Student: The target is ribosomal subunit interface protein, and the site pairs a helix rich in lysine and arginine with strands bearing polar groups, glutamates and a methionine. How does one antibody Fv suit both surfaces?

The target sequence: MINGTITVGSAHLELGASFRDQAQRRIQDAANKYLGNLVTASVHVAREGGDFRCSVNMQMSGQGMMSAEALGESVPRAFRAALNKVEKQLRRTKRLQREDRAHQPDRIITA

The starting design: VH: QVQLVQSGAEVKKPGASVKVSCKAFGYTFRYSAIHWVRQAPGQGLEWVGWILIGDDDTNYAQKFQGRVTMTRDTSISTAYMELSRLRSDDTAVYYCARSKYGKPQLDIWGQGTMVTVSS VL: DIQMTQSPSSVSASVGDRVTIACRASESVASFLNWYQQRPGKAPQLLIYAASKLQSGVPSRFSGSGSGTDFTLTINSLQPEDFATYYCQQVFFIRFTFGGGTKLEIK

The two are predicted to dock like this:
């Protein structure tokens, strides 16, 4: 199994090591909190007017792909807003999976 | 049966707005996204944007930022796309299409709505 | 935004032929690449998702392959109903994008 690869990139903008480390930690934390296994993720930042636009894309084993973007006054604020939207999607997907499992009472989960 | 049914054809003048509806049947609307995809006559498919129904969150392609608004009414399982300041190159068939949360493929498509912009 | 380039833009073929269609992404999209079929006058229909997985109800003569930036749709033993336009779509990066399409015409 490949450790989740997190790519942090930007268009015409330098991102600091502090932000890159923060983005990687928060994405891994979100993956661990909701679904467990991160397959890959990307964070992409660009200027948009006087703000920053950040997209966050997370592929989770067994859950598929969650994507969102957001604007913010700073790179960290845009990232946190986008990640919050992805976390909302992860919560809804996990709720749907629980409802599906409850409908299939004879399913057996093996390690 | 799972399907998406769109509102009828529209003819508009440049500068006007159009609002297309997309009604969902046969599945849990709130756990899905509705995408809007357009196709000008003789041309390819162009993604306009999407709305995550449960979150009421939208993302639009860059060329439509500031001119498009996507909304939904969960009480009637209906999504809407409004495109403003129409110009002749907005003439196209506009499709709505569904994806399930976490599964970003467009597995159900509406029949399309022709929007004609002419002076 | 990610640019998706399809080739060829059109192809003529006969019933029974094998046809391949290429799709290239400007950046890696992992395996988040879909293929759609659009018959004349109809809405598109999903054929393949996740680069290689057949949608329910799609004949096994359709197959997809590739990952990263280079993807291929293959149709073995063309049938009359396969003459249509085919589109790839990346769904890894928000602001999803379609390829320009490949029109498959009867020779």
């Amino acid at each position: 199994m490949i450790n989740g690869t997190i790519t942090v990139g930007s268009a015409h903008l330098e991102l600091g090591a502090s932000f890159r480390d923060q983005a990687q930690r928060r994405i891994q934390d979100a993956a661990n909190k909701y679904l467990g296994n991160l397959v890959t993720a990307s964070v992409h930042v660009a200027r948009e007017g006087g703000d920053f636009r950040c997209s966050v894309n997370m592929q989770m084993s067994g859950q598929g792909m969650m994507s969102a973007e957001a604007l913010g006054e700073s790179v960290p604020r845009a990232f946190r807003a986008a990640l919050n939207k992805v976390e909302k999607q992860l919560r809804r997907t996990k709720r749907l999976q629980r409802e599906d499992r409850a409908h299939q009472p004879d399913r057996i989960i093996t390690a | 049966q799972v399907q998406l049914v769109q509102s009828g054809a529209e003819v508009k003048k440049p500068g006007a707005s159009v609002k297309v509806s997309c009604k969902a049947f046969g599945y849990t609307f709130r756990y899905s996204a509705i995408h809007w995809v357009r196709q000008a006559p003789g041309q390819g498919l162009e993604w306009v944007g999407w709305i995550l129904i449960g979150d009421d969150d939208t993302n639009y392609a860059q060329k439509f930022q500031g001119r498009v608004t996507m909304t939904r009414d969960t009480s009637i399982s209906t999504a809407y796309m409004e495109l403003s300041r129409l110009r002749s190159d907005d003439t196209a068939v506009y499709y709505c299409a569904r994806s399930k949360y976490g599964k970003p493929q467009l597995d159900i498509w509406g029949q399309g709505t022709m929007v004609t912009v002419s002076s | 935004d990610i640019q998706m380039t399809q080739s060829p833009s059109s192809v003529s073929a006969s019933v029974g032929d094998r046809v391949t269609i290429a799709c290239r992404a400007s950046e890696s999209v992992a395996s988040f690449l879909n293929w759609y079929q659009q018959r004349p006058g109809k809405a598109p229909q999903l054929l393949i998702y996740a680069a290689s997985k057949l949608q329910s109800g799609v004949p096994s003569r359709f197959s997809g392959s590739g990952s990263g930036t280079d993807f291929t749709l293959t149709i073995n033993s063309l049938q009359p109903e396969d003459f249509a336009t085919y589109y790839c779509q990346q769904v890894f990066f928000i602001r999803f994008t379609f390829g320009g399409g490949t029109k498959l015409e009867i020779k």

Tutor: We can compare each variant with the baseline, the best design so far. Every structure and every effect on binding here is computed, not measured. Numbering runs sequentially along each chain and follows no antibody scheme.

Student: What does light-chain V to A at position 91 do?

Tutor: It is predicted to weaken binding greatly. The valine only grazes target M65, yet with alanine the complex has no reliable arrangement. So slight a contact doesn't explain that; perhaps valine supports the shape of its loop.

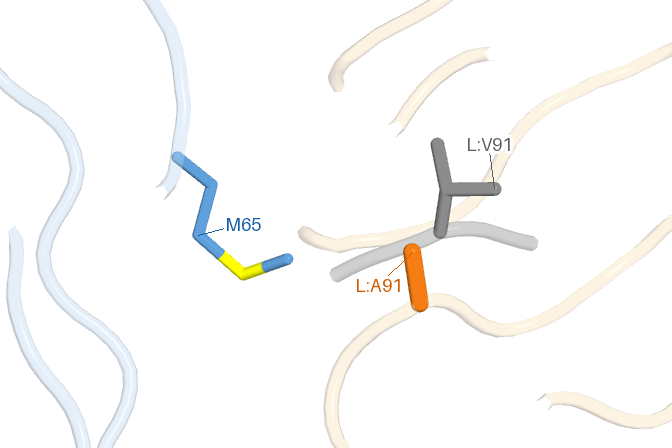
Light-chain V to A at position 91 near target M65, with the old side chain gray, the new one orange and target residues blue. Here and below, any dashes link polar atoms that lie close in one sampled model; only those that persist from model to model count as bonds in the text.

Student: And heavy-chain D to Y at position 57?

Tutor: That variant underperforms badly in silico. The aspartate lies against K85 on the target helix and forms a salt bridge with it, while the tyrosine variant cannot be placed with confidence. Losing the charge and adding a bulky ring may both contribute.

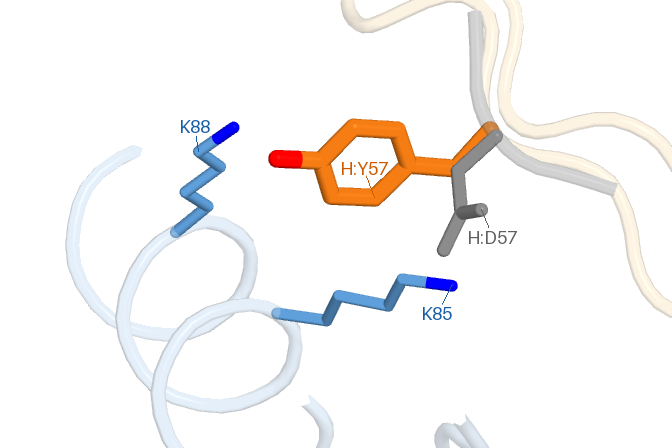
Heavy-chain D to Y at position 57, overlaid on the earlier pose beside target K85 and K88.

Student: What about light-chain F to R at position 96?

Tutor: Predicted binding weakens. This CDR-L3 phenylalanine has no consistent contact with the target, and the arginine variant's placement is uncertain, so contacts offer no explanation. The ring may serve the antibody's own packing.

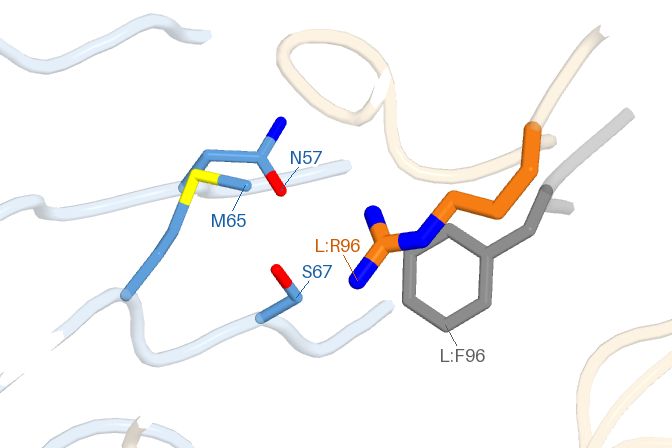
Light-chain F to R at position 96, with target N57, M65 and S67.

Student: How does light-chain F to W at position 32 fare?

Tutor: It is predicted to strengthen binding and becomes the baseline. In CDR-L1, phenylalanine rests against target Q59 and M65. Tryptophan keeps those contacts, reaches target G64 and hydrogen-bonds to Q59, so its larger ring and NH donor seem to suit this partly polar patch. Elsewhere, heavy-chain Y101 gains contact with target Q89, while heavy-chain D57 loses its salt bridge to target K85.

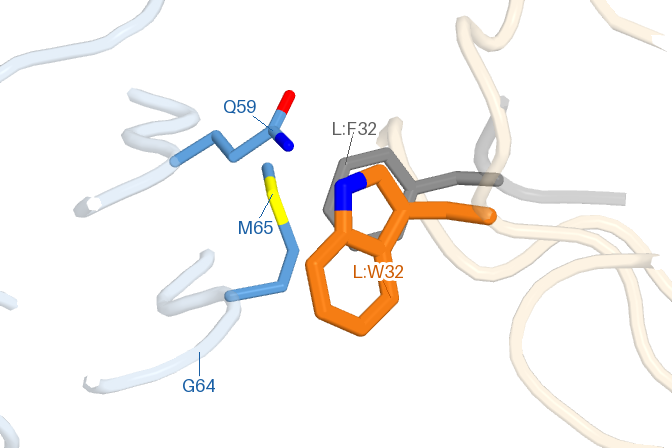
Light-chain F to W at position 32, with target Q59, G64 and M65.

Student: With that tryptophan in place, what about light-chain R to Y at position 95?

Tutor: Computed binding falls sharply. The arginine sits against target R53, despite their like charges, and forms a salt bridge with target E69. Tyrosine yields no dependable pose, suggesting that the salt bridge is worth more than any relief from repulsion.

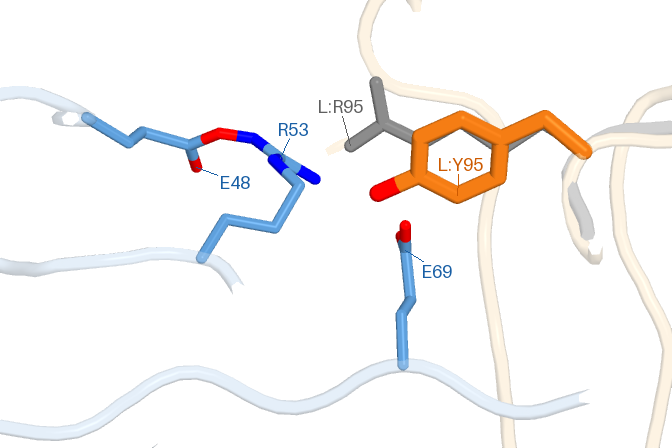
Light-chain R to Y at position 95, overlaid on the earlier pose beside target E48, R53 and E69.

Student: And heavy-chain Y to K at position 31?

Tutor: It underperforms by a wide margin in silico. This CDR-H1 tyrosine lies along target R95, L96 and E99 and hydrogen-bonds to E99. With lysine, no clear binding mode emerges. A flexible cation probably replaces the ring poorly on an already positive helix.

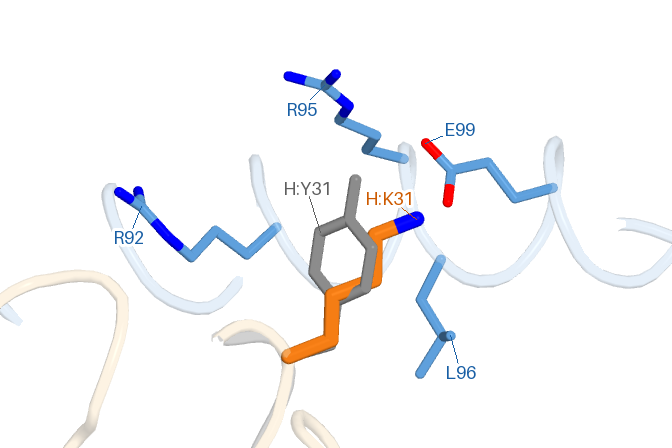
Heavy-chain Y to K at position 31, overlaid on the earlier pose beside target R92, R95, L96 and E99.

Student: What comes of light-chain F to N at position 92?

Tutor: The mutation is predicted to weaken binding severely. The phenylalanine touches target T40, S42 and M65, and its backbone hydrogen-bonds to target S67. The asparagine variant has no trustworthy placement, perhaps because a small amide cannot cover the strands as the ring does.

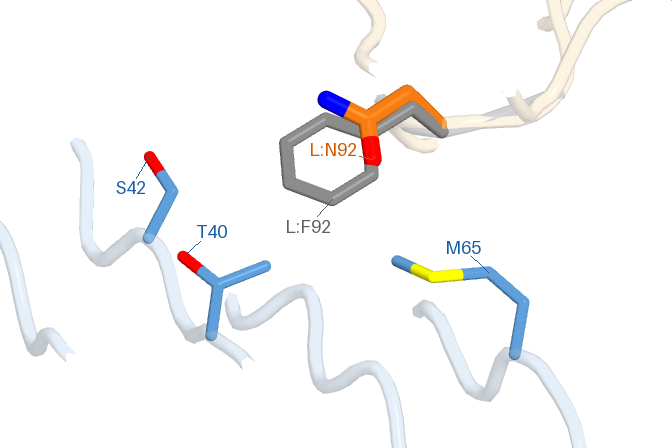
Light-chain F to N at position 92, overlaid on the earlier pose beside target T40, S42 and M65.

Student: How about heavy-chain D to E at position 55?

Tutor: It underperforms the baseline in silico. Both acids form a salt bridge with target R92, but glutamate leans on R92 where aspartate leans on target K88. Heavy-chain Y31 also loses its packing against target E99, and heavy-chain Y101 against target Q89. In this baseline, the extra length may disturb the fit along the helix.

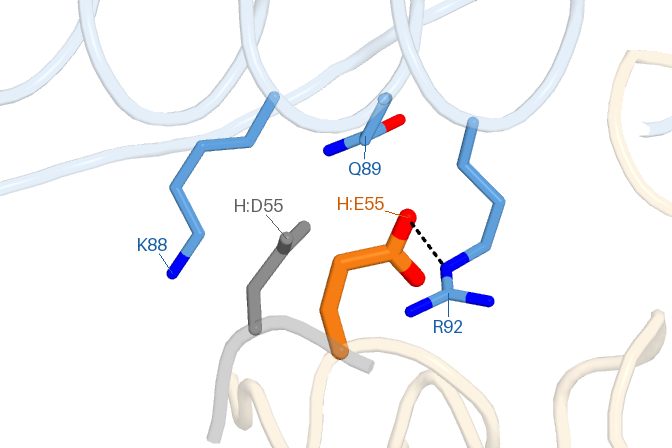
Heavy-chain D to E at position 55, with target K88, Q89 and R92.

Student: What does light-chain I to P at position 94 do?

Tutor: It is predicted to strengthen binding greatly and is carried forward. Isoleucine contacts target S67, A68 and E69, with a backbone hydrogen bond to target N57. Proline keeps the packing and adds target S55. Light-chain F92 now makes the backbone bond to N57 and rests against it, while light-chain F93 meets target H44.

Proline restricts the backbone, so it may hold CDR-L3 in a shape that fits the strands. That apparently outweighs the losses: light-chain W32 gives up its hydrogen bond to target Q59 and its contact with G64, and heavy-chain P104 leaves target M65.

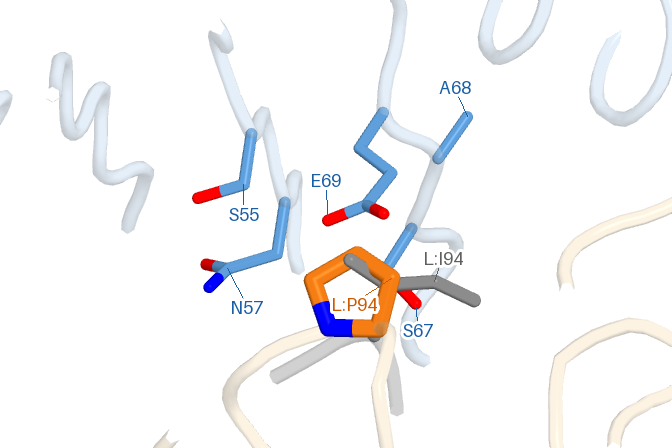
Light-chain I to P at position 94, with target S55, N57, S67, A68 and E69.

Student: On this proline baseline, what happens with light-chain F to N at position 92?

Tutor: Again it underperforms heavily in silico. Phenylalanine now lies against target S42 and N57, with its backbone bonded to N57, and asparagine again leaves the pose unresolved. The ring seems to matter in either arrangement of the loop.

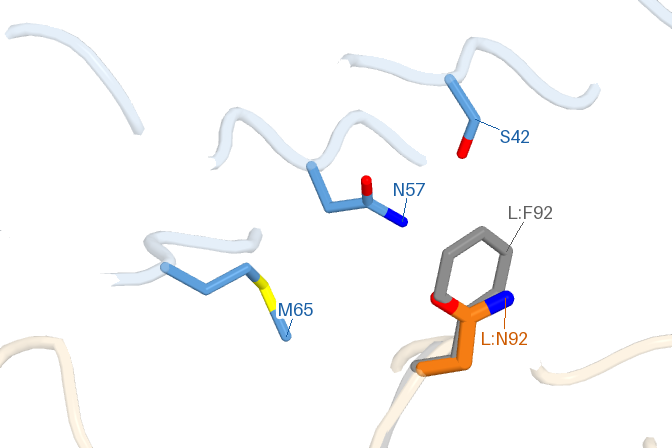
Light-chain F to N at position 92, overlaid on the earlier pose beside target S42, N57 and M65.

Student: And heavy-chain R to H at position 30?

Tutor: Predicted binding is about the same, so the baseline stays. Arginine forms a salt bridge with target E99 but sits near the positive target R92, whereas histidine merely brushes R92. Losing an attraction and a repulsion together may cancel out.

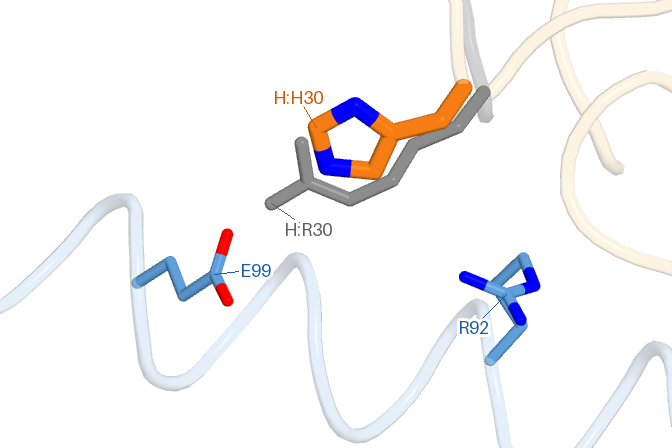
Heavy-chain R to H at position 30, with target R92 and E99.

Student: What about heavy-chain N to S at position 59?

Tutor: This variant outperforms in silico and becomes the baseline. Both residues touch target E69 and hydrogen-bond to it, so that contact doesn't explain the gain. Elsewhere, heavy-chain P104 regains target M65, and light-chain F93 picks up target S42 and S55 as light-chain P94 lets go of S55. The smaller serine may let neighbouring loops settle.

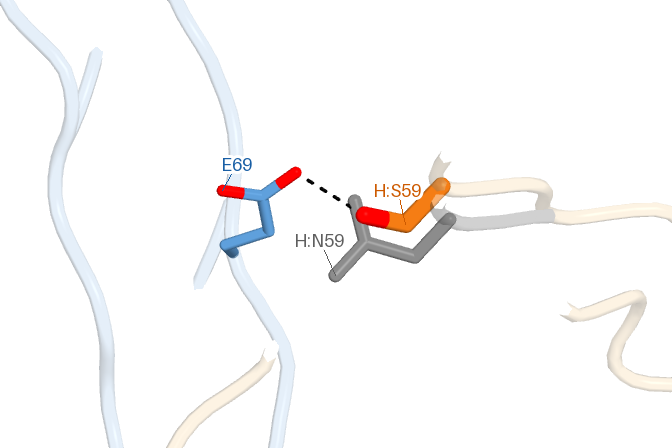
Heavy-chain N to S at position 59, with target E69.

Student: How does light-chain F to I at position 93 compare?

Tutor: It comes out roughly level in silico, and phenylalanine stays. The ring spans target S42, H44, S55, V56 and N57, while isoleucine reaches only H44 and S55. Light-chain P94 gains a backbone hydrogen bond to target S55, and light-chain R95 loses its packing against target E69. The ring's wider coverage appears dispensable, or the new bond compensates.

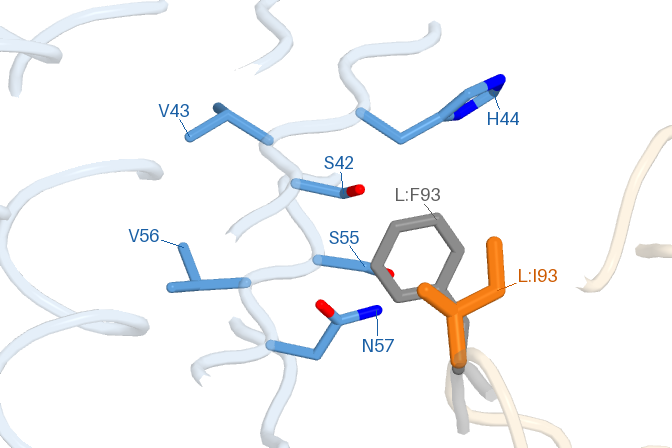
Light-chain F to I at position 93, with target S42, V43, H44, S55, V56 and N57.

Student: And heavy-chain S to Y at position 59?

Tutor: That is predicted to weaken binding. Tyrosine lies against target A68 and E69 but lacks serine's hydrogen bond to E69. Heavy-chain D57 also loses contact with target K85, and light-chain F93 with target S42 and S55. Taken with asparagine, this suggests the position prefers a small hydrogen-bonding side chain.

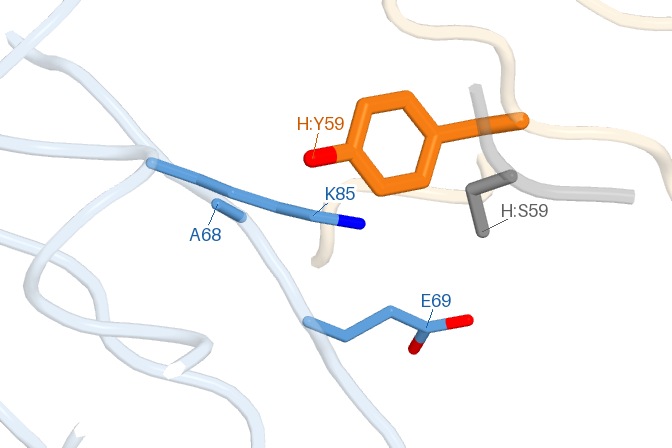
Heavy-chain S to Y at position 59, with target A68, E69 and K85.

Student: What does heavy-chain D to E at position 55 do on the current baseline?

Tutor: This time predicted binding is essentially unchanged, and aspartate stays. Glutamate keeps both the contact with target K88 and the salt bridge to target R92, and also rests against R92. The cost of the longer acid seems to depend on the surrounding interface.

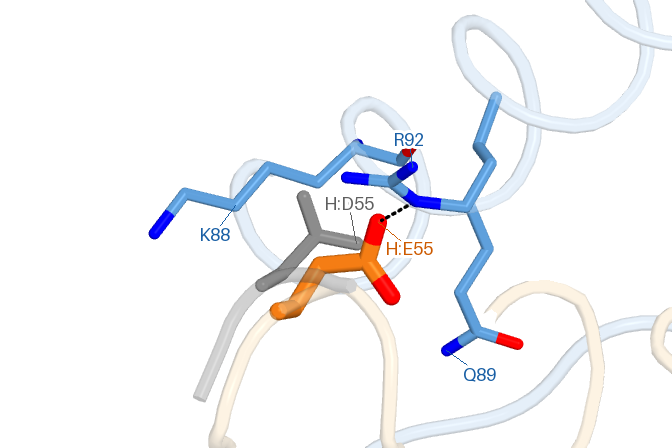
Heavy-chain D to E at position 55, beside target K88, Q89 and R92.

Student: What about heavy-chain K to D at position 103?

Tutor: It is predicted to weaken binding greatly. Either residue only skims target M65, so direct contacts don't account for it. However, heavy-chain P104 loses target M65, and light-chain F93 loses target N57. Reversing the charge may alter the shape of CDR-H3 or its fit against the light chain.

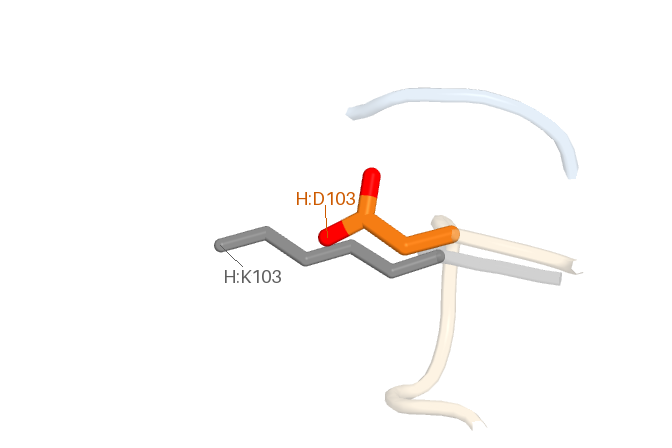
Heavy-chain K to D at position 103, with no target residue near enough to draw.

Student: And heavy-chain D to N at position 57?

Tutor: The variant falls far below the baseline in silico. Here aspartate touches target K85 and forms a salt bridge with target K88. Asparagine holds no lasting contact, and heavy-chain Y101 loses target Q89. Since a similarly sized amide and a bulky tyrosine both fare badly, the negative charge is probably what counts.

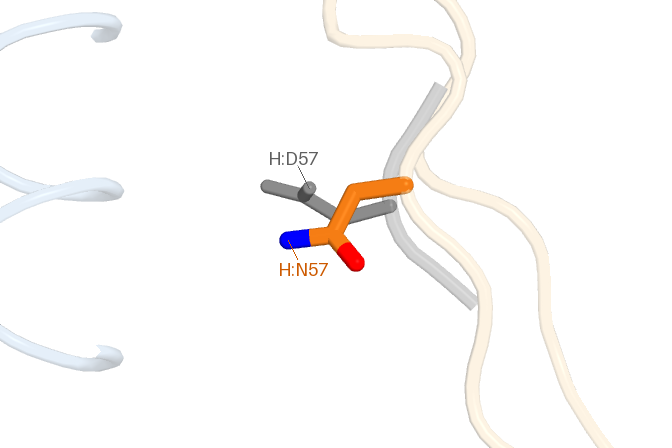
Heavy-chain D to N at position 57, with the old binder overlaid on the new pose and no target residue near enough to draw.

Student: How does heavy-chain T to I at position 28 fare?

Tutor: It makes little difference to predicted binding and is not kept. Threonine just reaches target I109, while isoleucine lies against target D106 and makes a backbone hydrogen bond to it. Contacts near the end of the target chain may add little because that stretch could be mobile.

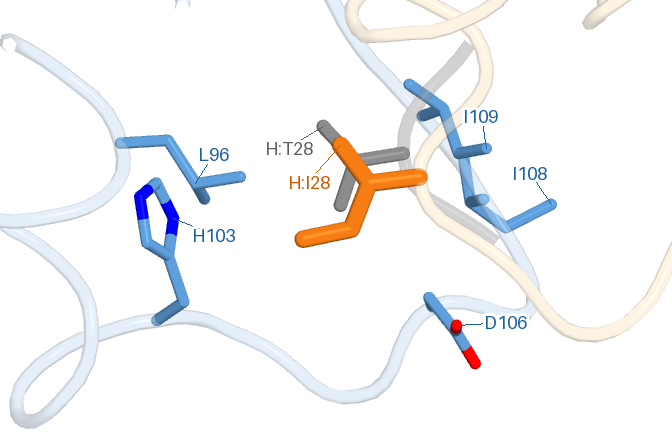
Heavy-chain T to I at position 28, with target L96, H103, D106, I108 and I109.

Student: Which design is best overall?

Tutor: The one combining light-chain F to W at position 32, light-chain I to P at position 94 and heavy-chain N to S at position 59. It far outperforms the start in silico, and its interface is modelled with confidence.

Its sequence: VH: QVQLVQSGAEVKKPGASVKVSCKAFGYTFRYSAIHWVRQAPGQGLEWVGWILIGDDDTSYAQKFQGRVTMTRDTSISTAYMELSRLRSDDTAVYYCARSKYGKPQLDIWGQGTMVTVSS VL: DIQMTQSPSSVSASVGDRVTIACRASESVASWLNWYQQRPGKAPQLLIYAASKLQSGVPSRFSGSGSGTDFTLTINSLQPEDFATYYCQQVFFPRFTFGGGTKLEIK

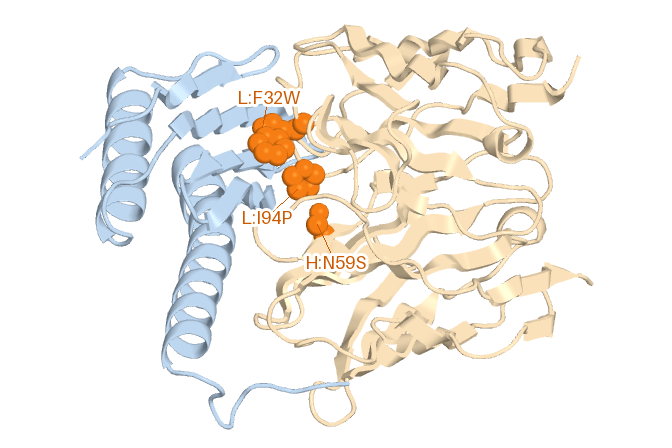
The whole final complex, with the target pale blue, the binder pale orange and side chains that differ from the start as orange spheres.

Student: So what does this target want from a binder?

Tutor: Along the helix, the predictions favor acids at heavy-chain positions 55 and 57, facing target R92 and K88, and tyrosine at heavy-chain position 31, beside target L96 and E99. Heavy-chain L52 and Y101 also rest on the helix, and heavy-chain G102 bonds backbone to backbone with target M65, though no variant tests them.

On the strands, they favor tryptophan at light-chain position 32 against target Q59 and M65, a ring at light-chain position 92 and proline at light-chain position 94. Target E69 is best met by light-chain R95 and a small hydrogen-bonding residue at heavy-chain position 59. Heavy-chain positions 28 and 30 and light-chain position 93 tolerate the replacements tried.

The predictions argue against neutralizing heavy-chain D57 or light-chain R95, trading the rings of heavy-chain Y31 or light-chain F92 for polar side chains, and adding bulk at heavy-chain position 59. They also favor keeping light-chain V91, light-chain F96 and heavy-chain K103, even though these make little or no contact with the target.